# Fitting a minibinder to a STAS/SEC14 domain-containing protein

A surface leucine with acidic and basic neighbors marks this site on the target, a STAS/SEC14 domain-containing protein from Bacillota. A 64-residue minibinder covers the site with its second and third helices. All structures and binding changes described here are computational predictions, not experimental observations.

Target sequence: MLNRKSPGGSMFPYYYKGGEIHCLKFGSMYQRYDDFLKVMIAEEEFIRSTHKQLRVWVDFYKTDLKQEGLVVFVDFLLRIQEQLVKLSIVGLSFSNVYRCKKLLKKAGITLPVQFFKDPEDAKTWLVHERA

Starting binder: SQEQIREALRQFEQVEREYQVDPALAEMFLRLAEKAQQLSGEDRQEYLGAAQKVLGTVEREARQ

Backbone model:
Amino acid sequence: MLNRKSPGGSMFPYYYKGGEIHCLKFGSMYQRYDDFLKVMIAEEEFIRSTHKQLRVWVDFYKTDLKQEGLVVFVDFLLRIQEQLVKLSIVGLSFSNVYRCKKLLKKAGITLPVQFFKDPEDAKTWLVHERA
Amino acid sequence: SQEQIREALRQFEQVEREYQVDPALAEMFLRLAEKAQQLSGEDRQEYLGAAQKVLGTVEREARQ
Repeated sequence: MLNRKSPGGSMFPYYYKGGEIHCLKFGSMYQRYDDFLKVMIAEEEFIRSTHKQLRVWVDFYKTDLKQEGLVVFVDFLLRIQEQLVKLSIVGLSFSNVYRCKKLLKKAGITLPVQFFKDPEDAKTWLVHERA
Repeated sequence: SQEQIREALRQFEQVEREYQVDPALAEMFLRLAEKAQQLSGEDRQEYLGAAQKVLGTVEREARQ
């Protein structure tokens, strides 16, 4: 079994409470949109290369993408949703959670998605059997 | 509007003609622009805004 780092800096594979999860580290980018796109594209390619069904959590702490960036993020999810079992999201402001929820609904995302304040709750939920 | 989408596409084609563009950024832009063409109202403006932002990244990356 080969251990490696994803483009965003997450150890892969990574196990939390006995379950494999992957973190999309999209945090600490503030409003640097170009940096976000580059990391997101690289993580998309990485996820495809795994050929795995993944339980993923996304960290947006200290990153504010505004509406346009959230549209891009949701489109990214549409592109990879066949490899996503569950998705949890942390680090979005209340207003960006609201925007993201609306976008997810409009896009017709059917996989389980949940928002959390505490990363430990987000990871615990991912390894839970039910959505 | 449709005219704004066509202008974004024209600008993209010009950048592709003059520079080597990251294929993943190009695909992302084109996908968003195509979605904007298929939508109307607020949904169109959301995808157009996103496409325009990605185009900005395409241009900046191509000039580096």

At the start, binder helix 2 lies across the target's hydrophobic Leu37, Met40 and Ile41 and reaches its charged Asp75 and Arg79. Helix 3 runs from target Lys106, past Gln67 and Val71, to Tyr33 and Asp34. Each round alters the best design so far and is compared with it.

## The start of helix 3 and target Lys106

Round 1 examines glutamate 46 to aspartate, early in binder helix 3. Predicted binding is enhanced. Glu46 hydrogen-bonds to target Gln67 and forms a salt bridge with target Lys106. Asp46, one methylene shorter, gives up the bridge but keeps the hydrogen bond and settles against target Gln67 and Val71. Farther along, binder Val54 loses touch with target Leu37, and binder Glu61 is no longer close to the like-charged target Asp34. A snugger local fit may outweigh the lost bridge. Asp46 is carried forward.

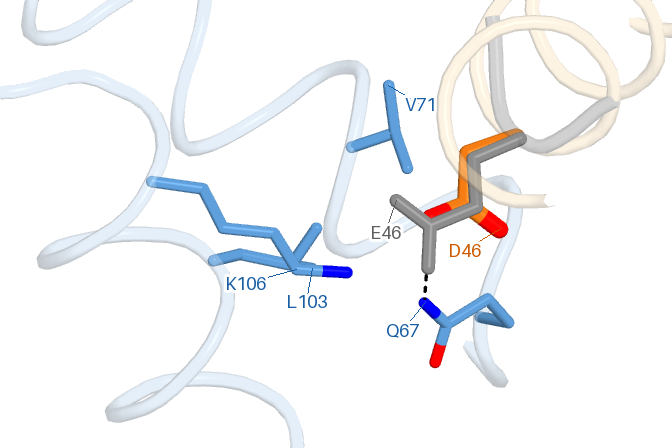
Glutamate 46 to aspartate, with the old side chain in gray, the new one in orange, and target Gln67, Val71, Leu103 and Lys106 in blue. The close-ups each come from a single predicted structure, whose polar contacts are dashed; the description keeps to bonds found in a majority of the models.

Round 2 combines glutamate 42 to alanine, aspartate 46 to histidine and glycine 49 to histidine, all in binder helix 3. The predicted verdict is a large loss. Beforehand, Glu42 only grazes target Lys106 and Gly49 only grazes target Glu68, while Asp46 sits against Gln67 and Val71. The variant cannot be placed reliably on the target. The histidine rings may crowd the interface, but no single change can be blamed.

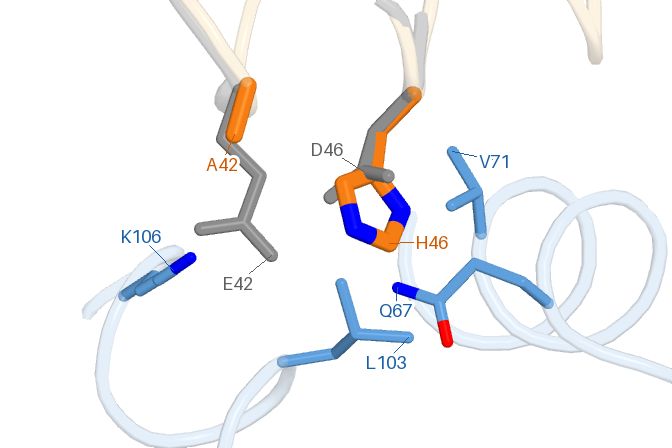
Aspartate 46 to histidine and glutamate 42 to alanine, laid onto the earlier pose beside target Gln67, Val71, Leu103 and Lys106.

In round 3, the binder takes aspartate 43 to glutamate in the same helix, and the modelled interaction suffers badly. Asp43 both rests against target Lys106 and pairs with its charge. Glu43 keeps the contact but loses the salt bridge, and a new bridge from binder Glu42 to target Lys102 does not compensate. The charge is the same, so the placement of the carboxylate seems to matter.

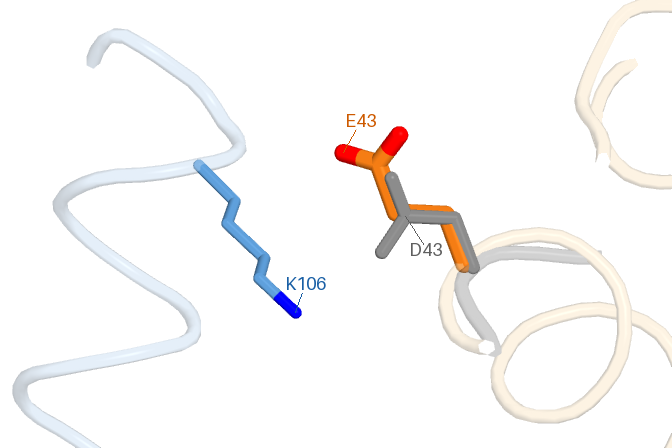
Aspartate 43 to glutamate, beside target Lys106.

## Around target Asp34 and Leu37

Round 4 alters the binder by threonine 57 to serine, late in helix 3. Its predicted grip stays much as it was. Both side chains hydrogen-bond to target Asp34, but serine lacks threonine's methyl group and loses the packing against target Asp34 and Leu37. That packing appears to contribute little. The best design so far retains Thr57.

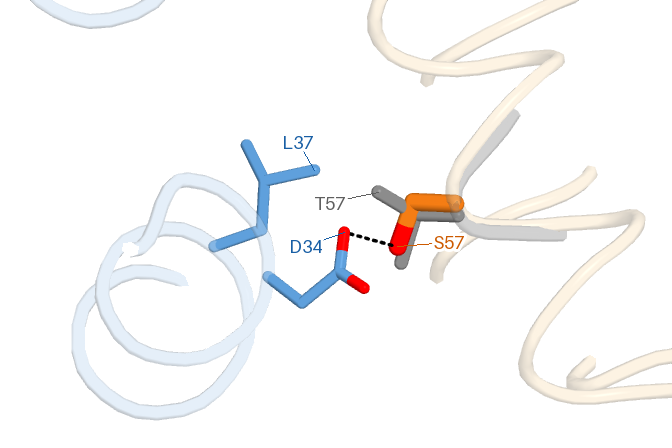
Threonine 57 to serine, beside target Asp34 and Leu37.

Round 5 brings methionine 28 to phenylalanine in binder helix 2, plus alanine 50 to histidine and glutamate 61 to tryptophan in helix 3. With these, computed binding comes out far weaker. Before the changes, Met28 lies on target Met40 and Ile41, Ala50 on target Val71, and Glu61 pairs with target Lys38. No trustworthy bound arrangement emerges afterward. Added bulk is a plausible cause, though the effects of the three rings cannot be separated.

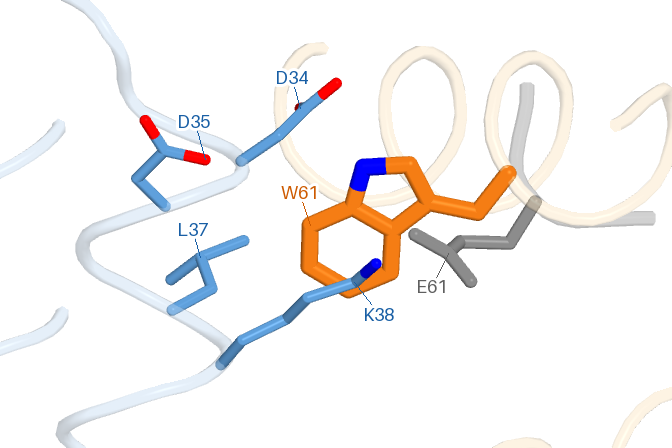
Glutamate 61 to tryptophan, laid onto the earlier pose near target Asp34, Asp35, Leu37 and Lys38.

## Opposite target Lys106 and Gln67

Round 6 examines aspartate 43 to tryptophan, near the start of binder helix 3. Predicted binding is greatly diminished. The indole still leans on target Lys106 but cannot replace aspartate's salt bridge. Glutamate also keeps the contact and loses the bridge, so both results suggest that the charge pair is what counts here.

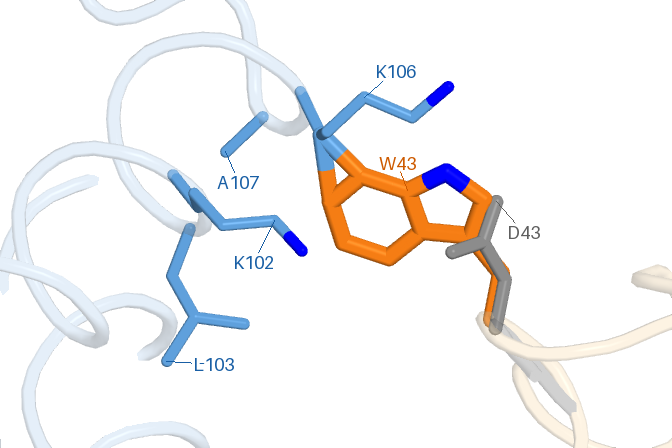
Aspartate 43 to tryptophan, among target Lys102, Leu103, Lys106 and Ala107.

Round 7 tries aspartate 46 to leucine, one turn along the binder helix. The computed verdict is neutral. Leucine cannot hydrogen-bond to target Gln67, but it still nestles against Gln67 and Val71. Elsewhere, binder Met28 gains contact with target Leu37 and binder Ala50 with target Glu68, while binder Arg31 stops packing against target Asp75. Leucine and aspartate have similar branched outlines, so shape may matter more than charge at this position. Asp46 stays.

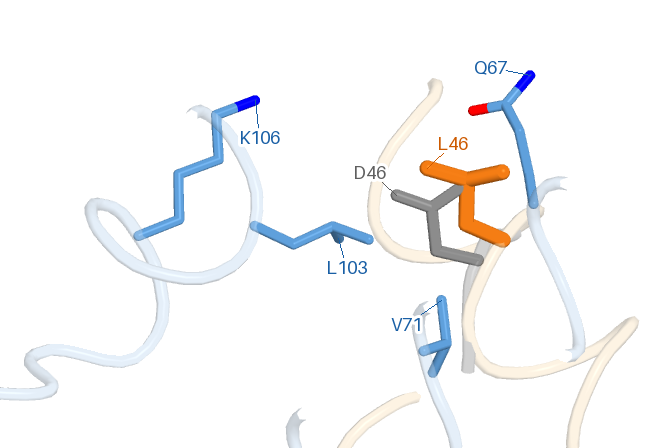
Aspartate 46 to leucine, with target Gln67, Val71, Leu103 and Lys106.

## Helix 2 and the loop before it

In round 8, the change is methionine 28 to arginine in binder helix 2, and the predicted interaction benefits. Like methionine, arginine lies along target Met40 and Ile41, but it adds a salt bridge to target Glu44. It also presses against target Arg79, a potentially repulsive neighbor. A new bridge from binder Glu27 to Arg79 may soften that cost, and binder Val54 regains target Leu37. Arginine's long hydrocarbon stem and charged tip seem well suited to a greasy patch with an acid at its edge. Arg28 joins Asp46 in the best design so far.

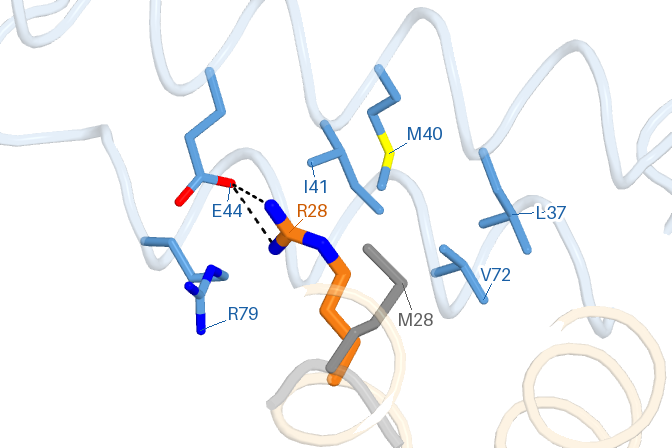
Methionine 28 to arginine, with target Leu37, Met40, Ile41, Glu44, Val72 and Arg79.

Round 9 alters the binder by glutamine 20 to proline, in the loop before helix 2. Its modelled grip is drastically loosened. Gln20 has no lasting contact with the target, and the variant has no dependable docked position, so contacts do not explain the result. Proline restricts the backbone and might disturb how the loop positions the helix.

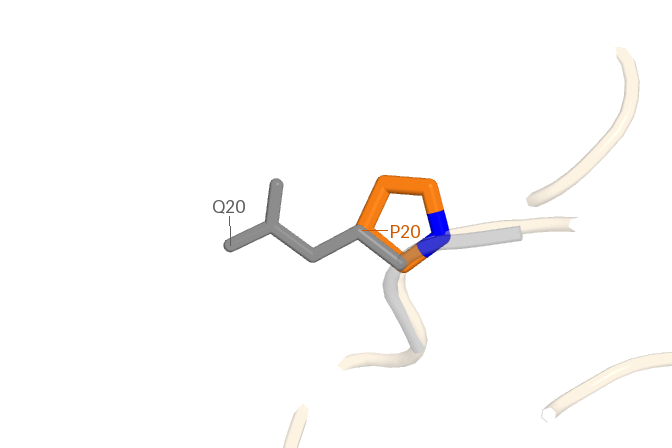
Glutamine 20 to proline, laid onto the earlier pose, with no target residue close enough to draw.

## Helix 3 and the loop before it

Round 10 repeats threonine 57 to serine in binder helix 3, now alongside Arg28. Predicted binding comes out about equal to that of the best design so far. Again the hydrogen bond to target Asp34 survives while the packing against Asp34 and Leu37 goes. Binder Glu61 also stops resting on target Lys38. The hydroxyl appears sufficient, but with no clear gain, serine is not adopted in this round.

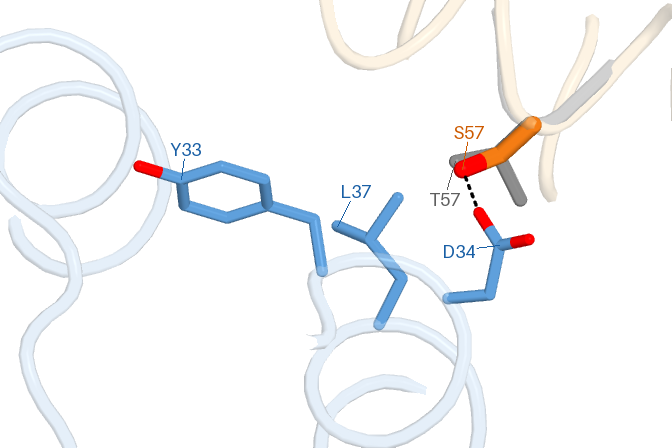
Threonine 57 to serine, with target Tyr33, Asp34 and Leu37.

Round 11 examines serine 40 to glutamate, in the loop between binder helices 2 and 3. Computed binding is essentially unaffected. Neither side chain engages the target consistently, so the added charge probably just meets solvent. Ser40 remains.

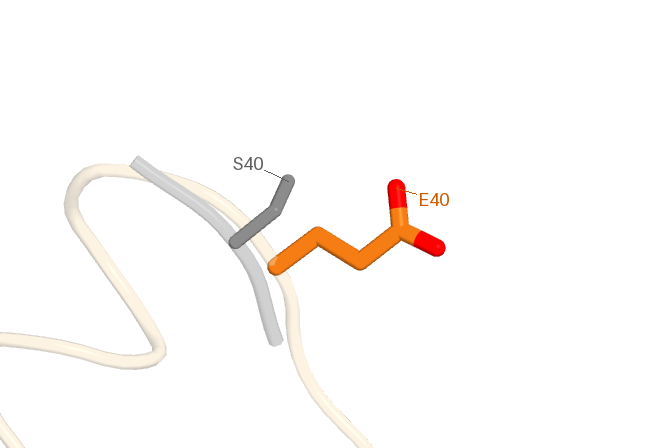
Serine 40 to glutamate, with no target residue near enough to show.

Round 12 tests tyrosine 47 to phenylalanine in binder helix 3. The predicted verdict is a heavy loss. Tyr47 rests on target Val71, and although phenylalanine keeps the ring, the variant finds no convincing position on the target. The Val71 contact does not explain why a hydroxyl should matter. It might support the binder's own structure, but that is conjecture.

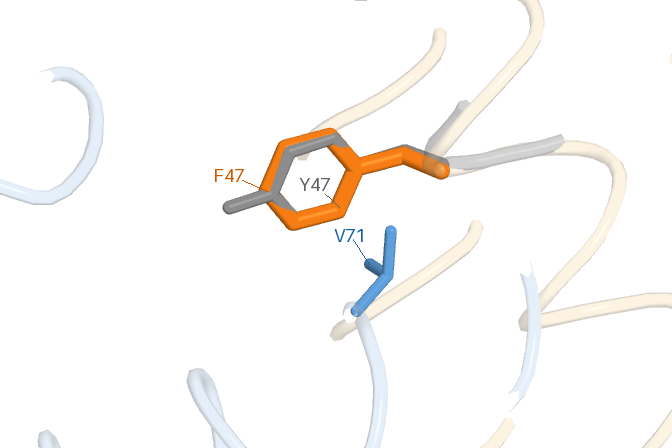
Tyrosine 47 to phenylalanine, laid onto the earlier pose beside target Val71.

## The patch around target Met40 and Ile41

In round 13, binder helix 2 takes arginine 28 to leucine, and the modelled interaction suffers. Arginine's salt bridge to target Glu44 and its close packing disappear, leaving leucine merely brushing target Leu37, Met40, Val72, Asp75 and Arg79. Binder Glu27 also loses its bridge to Arg79, and binder Val54 its contact with Leu37. Leucine is hydrophobic, but it seems to lack the reach that lets methionine and arginine lie across this patch.

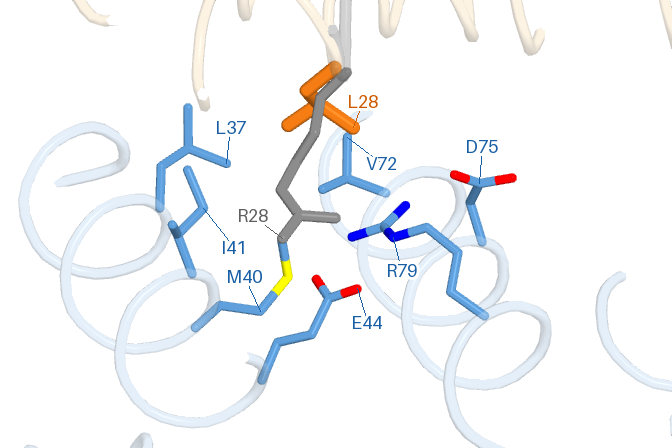
Arginine 28 to leucine, among target residues including Met40, Ile41, Glu44 and Arg79.

Round 14 alters the same binder position by arginine 28 to aspartate. The predicted grip is severely loosened. No reliable complex is available to compare with arginine's packing and salt bridge. Aspartate is presumably too short and polar to cover target Met40 and Ile41, and it would offer target Glu44 a like charge. Arg28 stays.

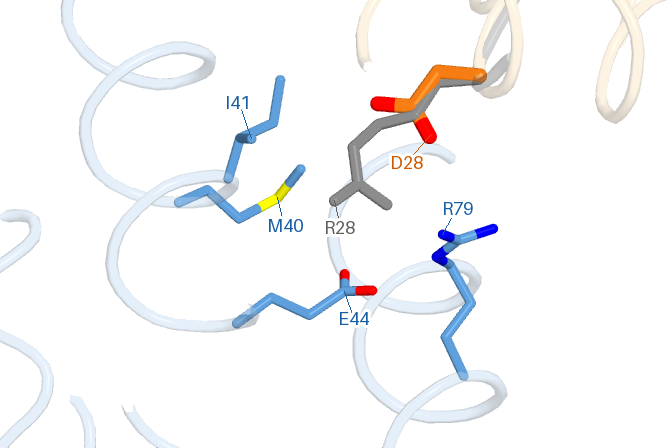
Arginine 28 to aspartate, laid onto the earlier pose with target Met40, Ile41, Glu44 and Arg79.

With leucine 25 to isoleucine in round 15, early in binder helix 2, computed binding comes out far weaker. Leu25 fits against target Leu37 and Ile41, whereas Ile25 only skims them. Binder Ala24 also loses contact with Ile41, and binder Arg28 no longer presses on target Arg79. The two side chains are isomers, so the likely cause is shape: isoleucine branches next to the backbone and puts less bulk at its tip.

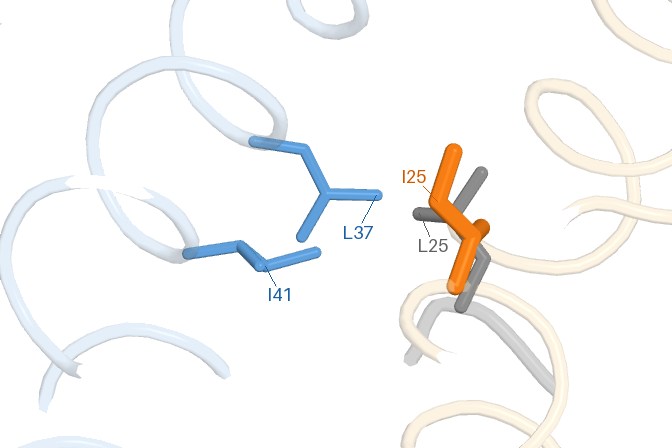
Leucine 25 to isoleucine, beside target Leu37 and Ile41.

## From target Tyr33 to Val71

Round 16 examines lysine 53 to leucine, threonine 57 to serine and glutamate 61 to valine, along binder helix 3. Together they enhance predicted binding. Where Lys53 lies against target Tyr33 alone, Leu53 also meets target Leu37 and Glu68. Ser57 keeps the hydrogen bond to target Asp34 and sheds threonine's packing. Val61 makes no persistent contact, giving up glutamate's packing and salt bridge with target Lys38 but also removing a negative charge near Asp34.

Serine alone is neutral in rounds 4 and 10, which points toward leucine's broader packing, reduced repulsion or both. Neither of those changes is tested alone. All three are carried forward.

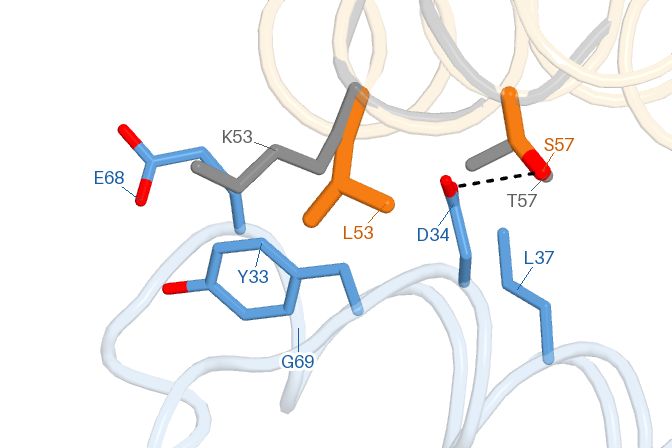
Lysine 53 to leucine and threonine 57 to serine, with target Tyr33, Asp34, Leu37, Glu68 and Gly69.

Round 17 tries alanine 50 to isoleucine, midway along binder helix 3. The computed verdict is a large loss. Alanine's methyl group sits directly against target Val71, and the isoleucine variant cannot be docked with confidence. There may be no room for more bulk, a reading consistent with the histidine variant in round 5, though that one carries other changes too.

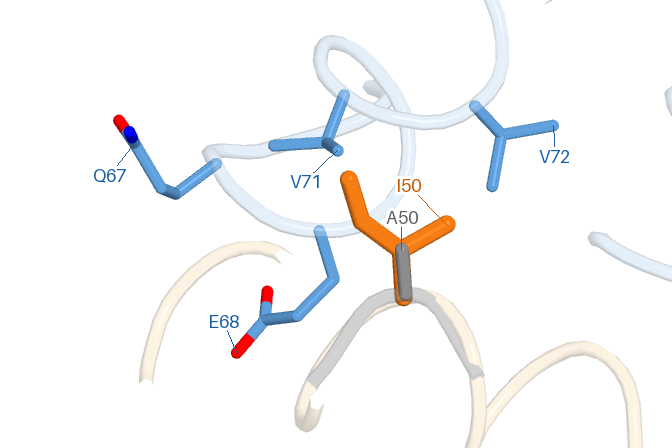
Alanine 50 to isoleucine, laid onto the earlier pose with target Gln67, Glu68, Val71 and Val72.

## The whole interface

The best design overall comes from round 16 and is predicted to bind far better than the starting binder. It carries glutamate 46 to aspartate, methionine 28 to arginine, lysine 53 to leucine, threonine 57 to serine and glutamate 61 to valine.

Final binder: SQEQIREALRQFEQVEREYQVDPALAERFLRLAEKAQQLSGEDRQDYLGAAQLVLGSVERVARQ

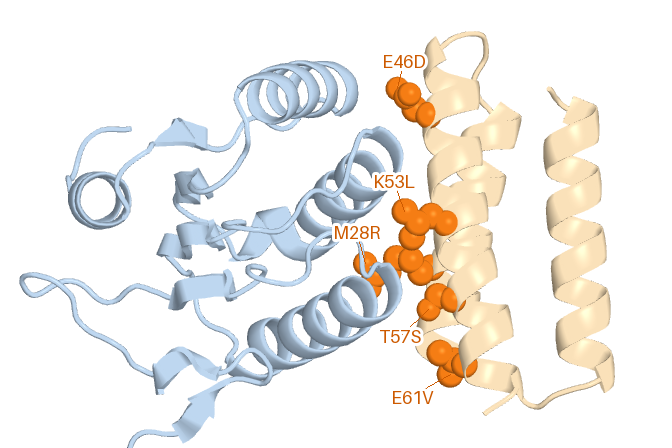
The final complex, with the target in pale blue, the binder in pale orange, and side chains that differ from the start as orange spheres.

On binder helix 2, the predictions favor leucine at 25 against target Leu37 and Ile41, and a long, positive side chain at 28 that crosses target Met40 to reach Glu44. Binder Glu27 pairs with target Arg79, and binder Arg31 and Lys35 with target Asp75, though no round tests those positions.

On binder helix 3, they favor aspartate at 43 for target Lys106, aspartate or leucine at 46 beside target Gln67, and tyrosine at 47 and alanine at 50 against target Val71. Farther along, they favor leucine at 53 over target Tyr33 and Leu37 in combination with valine at 61, while either serine or threonine at 57 supplies a hydroxyl for target Asp34.

The changes the predictions warn against in the binder are a shorter or acidic side chain at 28, a larger one at 43 or 50, and proline at 20. Even conservative swaps call for care, since isoleucine at 25, glutamate at 43 and phenylalanine at 47 each bring a large predicted loss.